Minibinder mutations at a polar pocket of 8-oxo-dGTP diphosphatase

The site on 8-oxo-dGTP diphosphatase posed a mixed chemical problem: exposed hydrophobic side chains lay beside a polar pocket rich in glutamate. A binder had to cover the nonpolar surface while replacing the hydrogen bonds that buried polar groups would otherwise make with water. All structures and binding effects described here were predicted computationally, not measured.

Target sequence: MNSPFADPTFEDTIRAAAETDGVERFVVAAVITDGDRMLFLRRPAGEFMAGLWELPSGKVERGERIEQALLREVDEETGLRIDAVEKYLGHFDYTSGSGALTRQLTFEVTVTRTGPVTLTEHDAHEWAGPDEIPAVSDAVRELVTR

Starting minibinder, 69 residues: MIVVDKDGNRFEVDKDKKTLKFNGEVAKDVRPDGDDRLYFFIESGKLYLVNIRTDTAEPVKFNPLAFRQ

Co-folded model of the target and the binder:
Amino acid sequence: MNSPFADPTFEDTIRAAAETDGVERFVVAAVITDGDRMLFLRRPAGEFMAGLWELPSGKVERGERIEQALLREVDEETGLRIDAVEKYLGHFDYTSGSGALTRQLTFEVTVTRTGPVTLTEHDAHEWAGPDEIPAVSDAVRELVTR
Amino acid sequence: MIVVDKDGNRFEVDKDKKTLKFNGEVAKDVRPDGDDRLYFFIESGKLYLVNIRTDTAEPVKFNPLAFRQ
Repeated sequence: MNSPFADPTFEDTIRAAAETDGVERFVVAAVITDGDRMLFLRRPAGEFMAGLWELPSGKVERGERIEQALLREVDEETGLRIDAVEKYLGHFDYTSGSGALTRQLTFEVTVTRTGPVTLTEHDAHEWAGPDEIPAVSDAVRELVTR
Repeated sequence: MIVVDKDGNRFEVDKDKKTLKFNGEVAKDVRPDGDDRLYFFIESGKLYLVNIRTDTAEPVKFNPLAFRQ
């Protein structure tokens, strides 16, 4: 499979569609795979939704390309380095804390090594097979079980 | 406020105290959003937006980033 970013028009197509839909902001998220296992991160105690498992994700910054943001967020949140972006898995929209309509773009990726995982914003990680997916949001579950 | 959603879930809000009961039990993972709205999260991974002005309760899509400090 070719990376979605091998198509030089991919990002422009995404941004044009987002503009048409009134999307104000992007978040990238990574389904980091090792065979049939996927990496999930657990939200720390003491916060709203403590204990929810989620994908590594983060905001696309002003002036930042989508692929650049994806590579950066995986490194920042897990310490892992993306080897290949395998698939664009699609998007969903939500309202951010500031009220901005936000589009999460989710990508399947592989990494150069599966460990060690170094957490900066989460309190646990788990490599989970398709029958062992932890408690994630419905939107994430739909994306990873397609 | 009392709302029953299409799945049969019962939301009971005391508008003065801004407390929520979900299916008869006091909800624990609730976050106010202004004067008229509450977010309510359940461990199955669902987030509800409860609006006490419009008397509605509906699941919403989210990324937890929206609720980080």

Each round mutated the template, meaning the best binder design up to that point.

Round 1 tested K46R/L47F in the binder's sixth strand, where Lys46 formed a salt bridge with target Asp138 and Leu47 lay against target Phe48. The calculation strongly disfavored the pair and gave no reliable binding geometry. Both mutations preserved chemical character, which suggested that side-chain shape mattered at one or both positions.

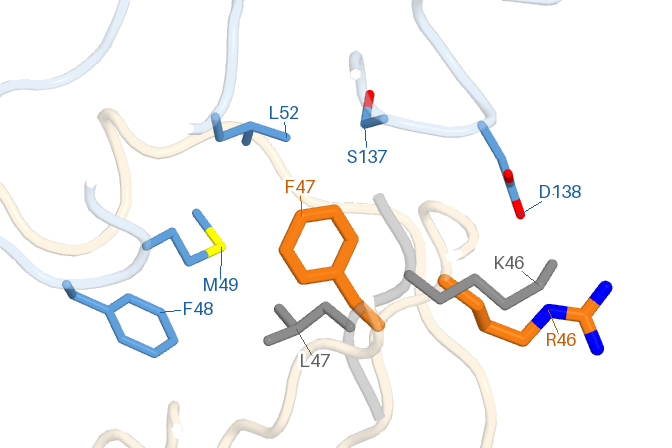
K46R/L47F near target Phe48 and Asp138, with old side chains gray, new ones orange and target residues blue. Throughout, dashed lines are the polar contacts of just the one model drawn; the discussion ignores those that don't recur across predictions.

Round 2 combined R31K/L38Y/K61L/L65Q. On the strands, Arg31 touched target Phe48 and Leu38 had no steady partner; in the C-terminal loop, Lys61 met target Phe92 and Leu65 met target Val27 and Gly58. The variant was favored and became the template. Lys31 and Leu61 kept the same partners, Tyr38 gained none, and Gln65 hydrogen-bonded to target Glu77 and the Ser57 backbone. Elsewhere, binder Gly45 gained a backbone hydrogen bond with target Asp138, and binder Arg68 added a salt bridge to target Glu47 and packing against Glu121. An amide plausibly suited the polar pocket better than leucine, although its effect was not isolated.

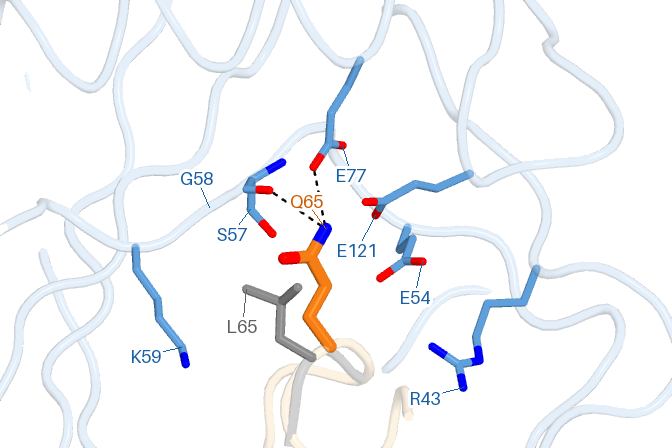
L65Q with target Ser57, Gly58 and Glu77.

Round 3 introduced K46N/N63W/A66D/F67M. Lys46 paired with target Asp138, while Asn63 hydrogen-bonded to target Ser57 and Gln104 and rested on Tyr94. Ala66 grazed target Tyr94, Ser96 and Gly97, and Phe67 covered target Phe48 and Met49. The set was heavily disfavored, and its placement was uncertain. A lost charge pair, a bulky indole in the pocket or reduced aromatic packing could each have contributed.

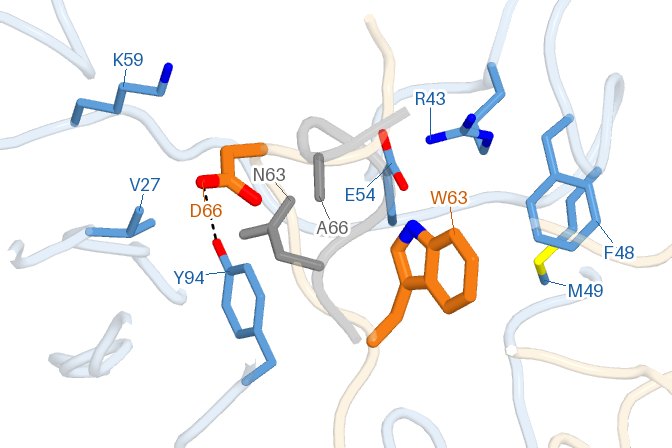
N63W/A66D with target Val27, Glu54 and Tyr94.

In round 4, L20I/N51D altered two strand residues that had no lasting contact with the target. The calculation was essentially indifferent, and the template was retained. Neither new side chain engaged the target, consistent with positions outside the interface.

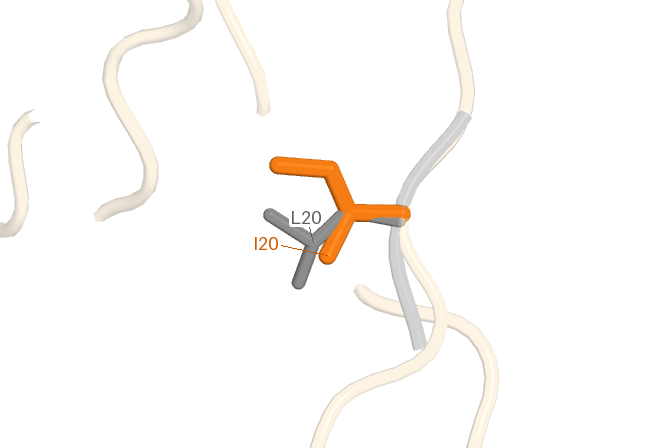
L20I, with no target residue near enough to draw.

Round 5 tested D29T/F62L. Asp29, in the fourth strand, touched target Phe48 and hydrogen-bonded to the Met49 backbone, while loop residue Phe62 sat against target Met49, Leu52 and Ser137. This pair was disfavored by a wide margin. No dependable complex emerged, perhaps because threonine could not reproduce the carboxylate's hydrogen bond or leucine underfilled the space left by the ring.

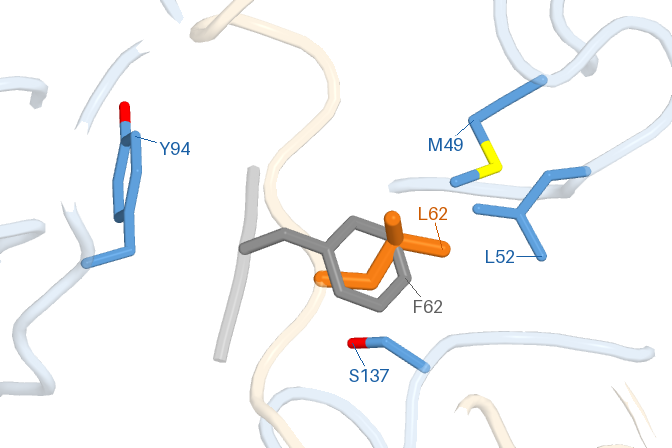
F62L with target Met49, Leu52, Tyr94 and Ser137.

Round 6, F62E/N63H, changed the same phenylalanine together with Asn63, the partner of target Ser57 and Gln104. The calculation strongly disfavored it and could not settle on a binding mode. Burying a carboxylate against methionine and leucine was probably costly, and histidine may have mismatched the asparagine's hydrogen-bond geometry.

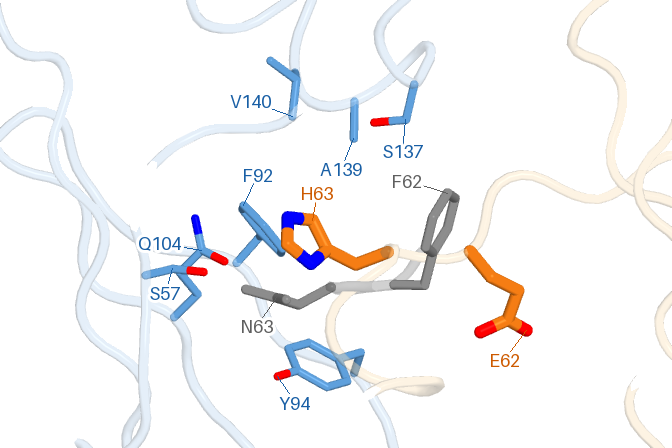
F62E/N63H with target Ser57, Tyr94, Gln104 and Ser137.

Round 7 applied P64H/Q65N. Pro64 made a backbone hydrogen bond to target Arg43 and nestled against Arg43, Leu52 and Glu54; Gln65 bonded to target Ser57 and Glu77. The variant was sharply disfavored. His64 kept the Arg43 bond and added bonds to target Glu54 and Ser57, Asn65 also bonded to Ser57, and binder Ala66 gained a backbone bond with target Gly97. However, contact with target Leu52 and Glu77 was lost at the mutated positions. Those losses, or the loss of proline's rigidity, may have outweighed the added hydrogen bonds.

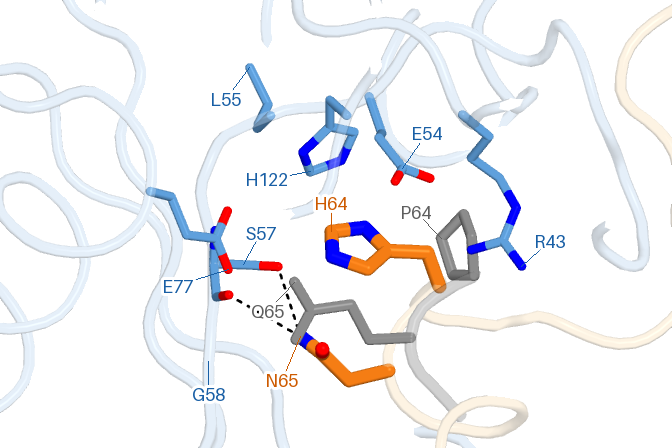
P64H/Q65N with target Arg43, Glu54, Ser57 and Glu77.

In round 8, K46I/A66K replaced the lysine paired with target Asp138 and the alanine that skimmed target Tyr94, Ser96 and Gly97. It was heavily disfavored, with no credible bound arrangement. Isoleucine could not form the salt bridge, and a long lysine may have fitted poorly at position 66.

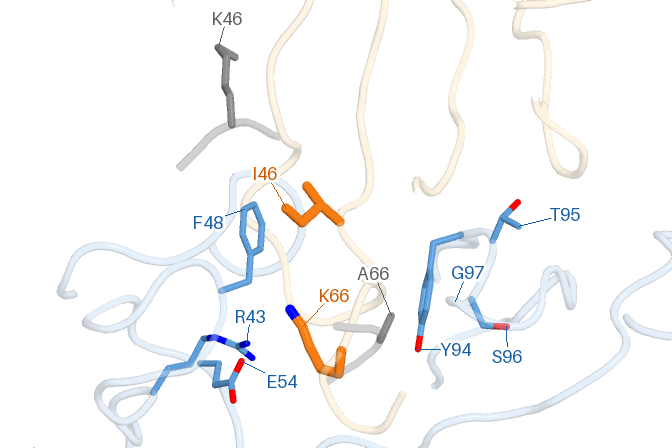
K46I/A66K with target Phe48, Tyr94, Ser96 and Gly97.

Round 9 examined F62L/Q65R, altering the ring that lay on target Met49 and Leu52 and the amide that reached target Ser57 and Glu77. The calculation strongly disfavored the pair and left its contacts unresolved. Although arginine could in principle complement Glu77, its bulk or the missing ring may have overridden any attraction.

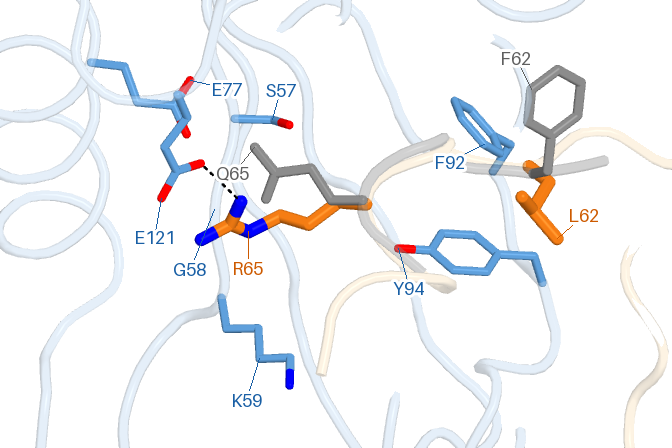
F62L/Q65R with target Ser57, Glu77, Tyr94 and Glu121.

Round 10 introduced P64I/F67M, where Pro64 had contacted target Arg43, Leu52 and Glu54, and Phe67 target Phe48 and Met49. It was disfavored by a large margin and could not be placed reliably. Hydrophobicity alone seemed insufficient, pointing to a need for proline's backbone constraint, phenylalanine's flat face or both.

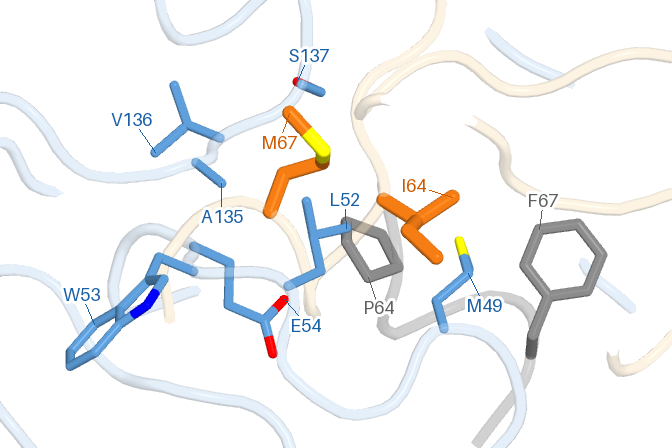
P64I/F67M superimposed on the template's pose, with target Met49, Leu52 and Glu54.

Round 11 tested G45Y/N63D. Gly45, in the sixth strand, shared a backbone hydrogen bond with target Asp138, and Asn63 bonded to target Ser57 and Gln104. The calculation sharply disfavored the variant, giving no trustworthy complex. Aspartate removed a hydrogen-bond donor and brought negative charge toward an acidic pocket, a likely penalty, though the large tyrosine could also have interfered.

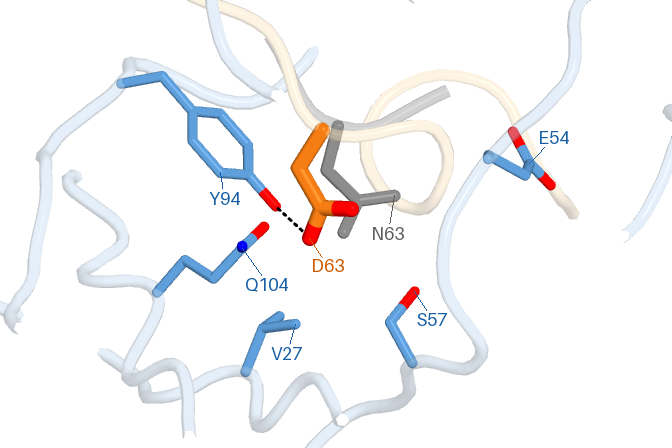
N63D with target Glu54, Ser57, Tyr94 and Gln104.

Round 12 tested I42L/G45L. Ile42, in the fifth strand, had no stable target contact, and Gly45 had its backbone bond to target Asp138. The calculation favored this pair, which was carried forward. Leu42 stayed off the interface, while Leu45 exchanged the backbone bond for packing against target Leu52 and Ala135; binder Pro64 also reached target Met49. Wider hydrophobic coverage was the likeliest explanation, though the mutations were not tested separately.

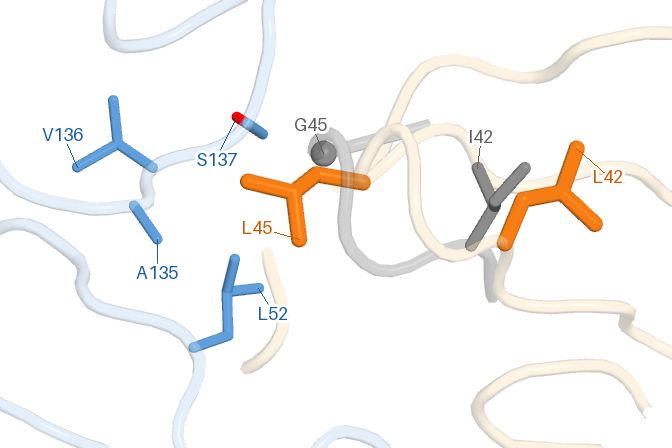
I42L/G45L with target Leu52, Ala135, Val136 and Ser137.

Round 13 combined K31F/F41V/L47W/Q65D. Strand residues Lys31, Phe41 and Leu47 surrounded target Phe48, with Phe41 also touching target Met49 and Leu52, while Gln65 bonded to target Ser57 and Glu77. The combination was strongly disfavored and had no well-defined bound position. It may have distorted the cradle around Phe48 or set a repelling carboxylate beside Glu77.

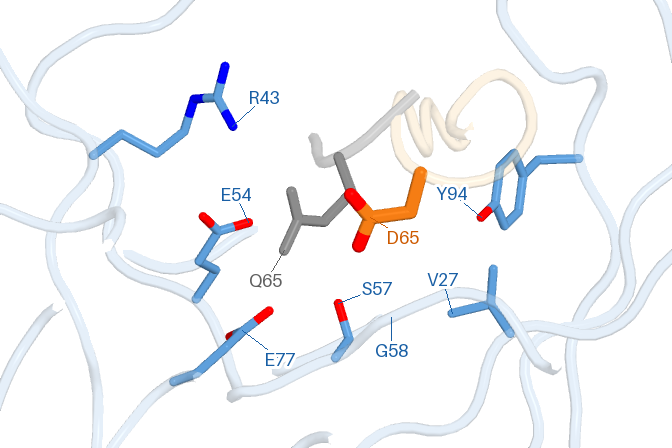
Q65D superimposed on the template's pose, with target Glu54, Ser57 and Glu77.

In round 14, D29V/F62L revisited the aspartate bonded to the target Met49 backbone and the phenylalanine resting on that methionine. The calculation heavily disfavored it, and the complex was poorly defined. Valine could offer no side-chain hydrogen bond. F62L had now appeared in three strongly disfavored variants, which cast suspicion on it, but it was never tested alone.

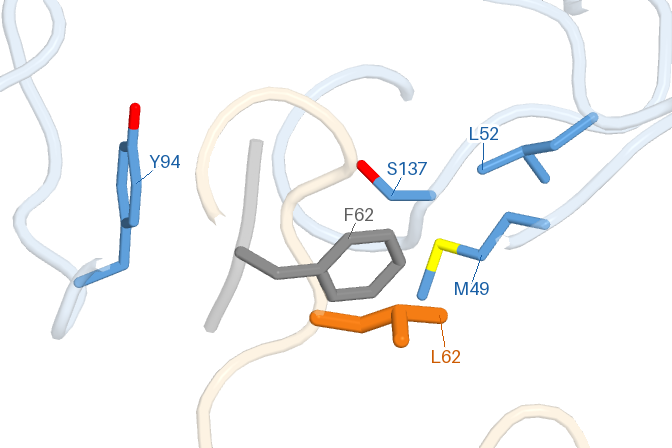
F62L beside target Met49, Leu52 and Ser137.

Round 15 applied K31N/F41Y/L47W/R68Q. The first three positions contacted target Phe48. Binder Arg68, despite lying near the like-charged target Arg43, formed salt bridges with target Glu47, Glu54 and Glu121 and bonded to the Glu121 backbone. The set was strongly disfavored, with no reliable geometry to inspect. Removing the cation from this acidic cluster was a plausible cause, as was crowding around Phe48.

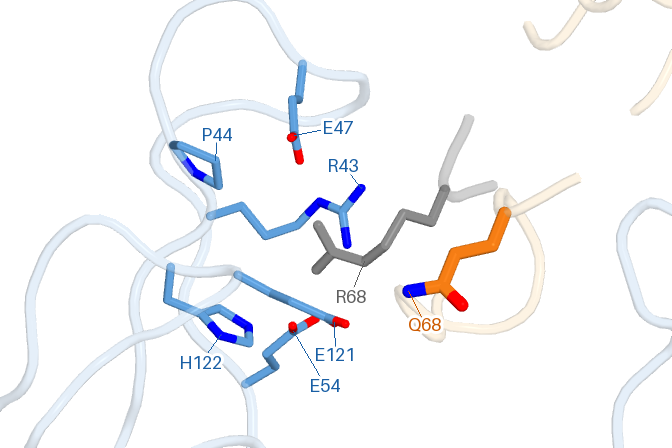
R68Q with target Arg43, Glu47, Glu54 and Glu121.

Round 16 introduced F41R/L45F/L61K/P64K. Phe41 had covered target Phe48, Met49 and Leu52; Leu45 met target Leu52 and Ala135; Leu61 met target Phe92; and Pro64 touched target Arg43, Met49, Leu52 and Glu54. The calculation disfavored the variant by a wide margin. Phe45 and Lys61 broadened their contacts and Lys64 formed salt bridges with target Glu77 and Glu121, but Arg41 kept only target Met49. Binder Lys46 and Arg68 lost their bridges to target Asp138 and Glu54, respectively, and binder Phe67 slipped off Met49. The new charge pairs apparently did not repay this wider disruption.

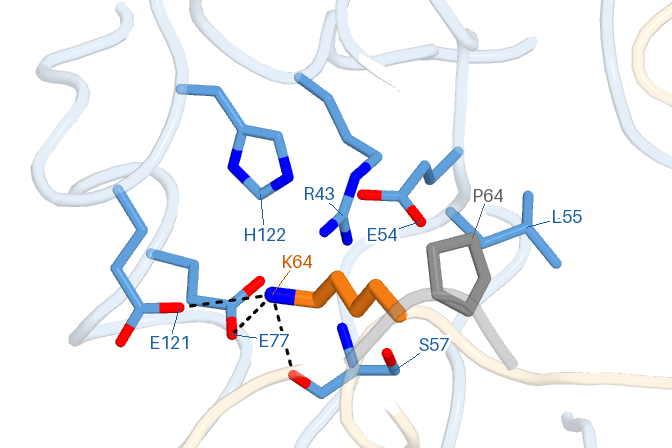
P64K with target Glu54, Ser57, Glu77 and Glu121.

Round 17 tested F40A/Q69N, in the fifth strand and at the C-terminus, where neither original residue consistently touched the target. The pair was favored and became the template. Ala40 made no steady contact, but Asn69 hydrogen-bonded to the backbone of target Gly46. Binder Arg68 gained a hydrogen bond to target His122, while binder Pro64 lost contact with target Met49. The shorter amide may have anchored the tail, although an indirect effect of F40A could not be excluded.

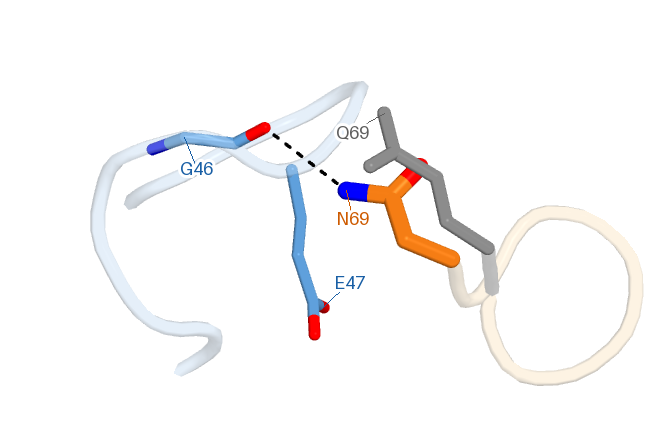
Q69N with target Gly46 and Glu47.

The best design came from round 17 and carried R31K/L38Y/F40A/I42L/G45L/K61L/L65Q/Q69N. The calculation strongly favored it over the starting binder and predicted its interface with confidence.

Final sequence: MIVVDKDGNRFEVDKDKKTLKFNGEVAKDVKPDGDDRYYAFLESLKLYLVNIRTDTAEPVLFNPQAFRN

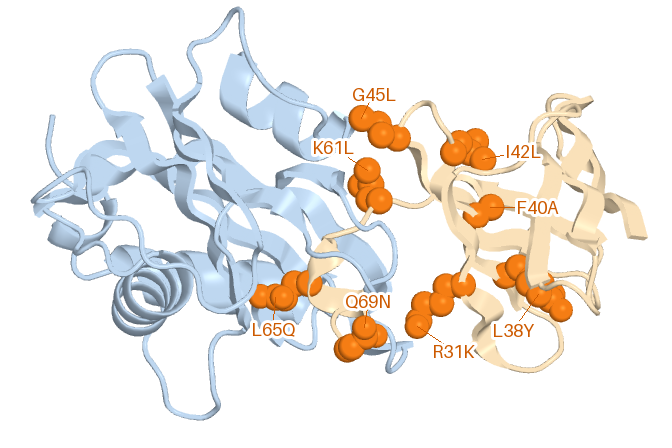
The final complex, with the target pale blue, the binder pale orange and side chains that differ from the start as orange spheres.

Overall, the predictions favored a binder that covered the target's Phe48, Met49 and Leu52 with aromatic rings at positions 39, 41, 62 and 67, supported by leucines at 45 and 47 and by Lys31. At the edges, binder Asp29 held the target Met49 backbone, Lys46 paired with target Asp138, and Leu61 met target Phe92. In the pocket, they favored neutral amides at 63 and 65 for target Ser57, Gln104 and Glu77, proline at 64, a small residue at 66, arginine at 68 for the glutamate cluster, and asparagine at 69. The changes to avoid, all inferred from combined mutations, were replacing the interface phenylalanines or proline, enlarging Leu47, removing the charges at 29, 46 or 68, and adding acidic side chains to the binder's loop.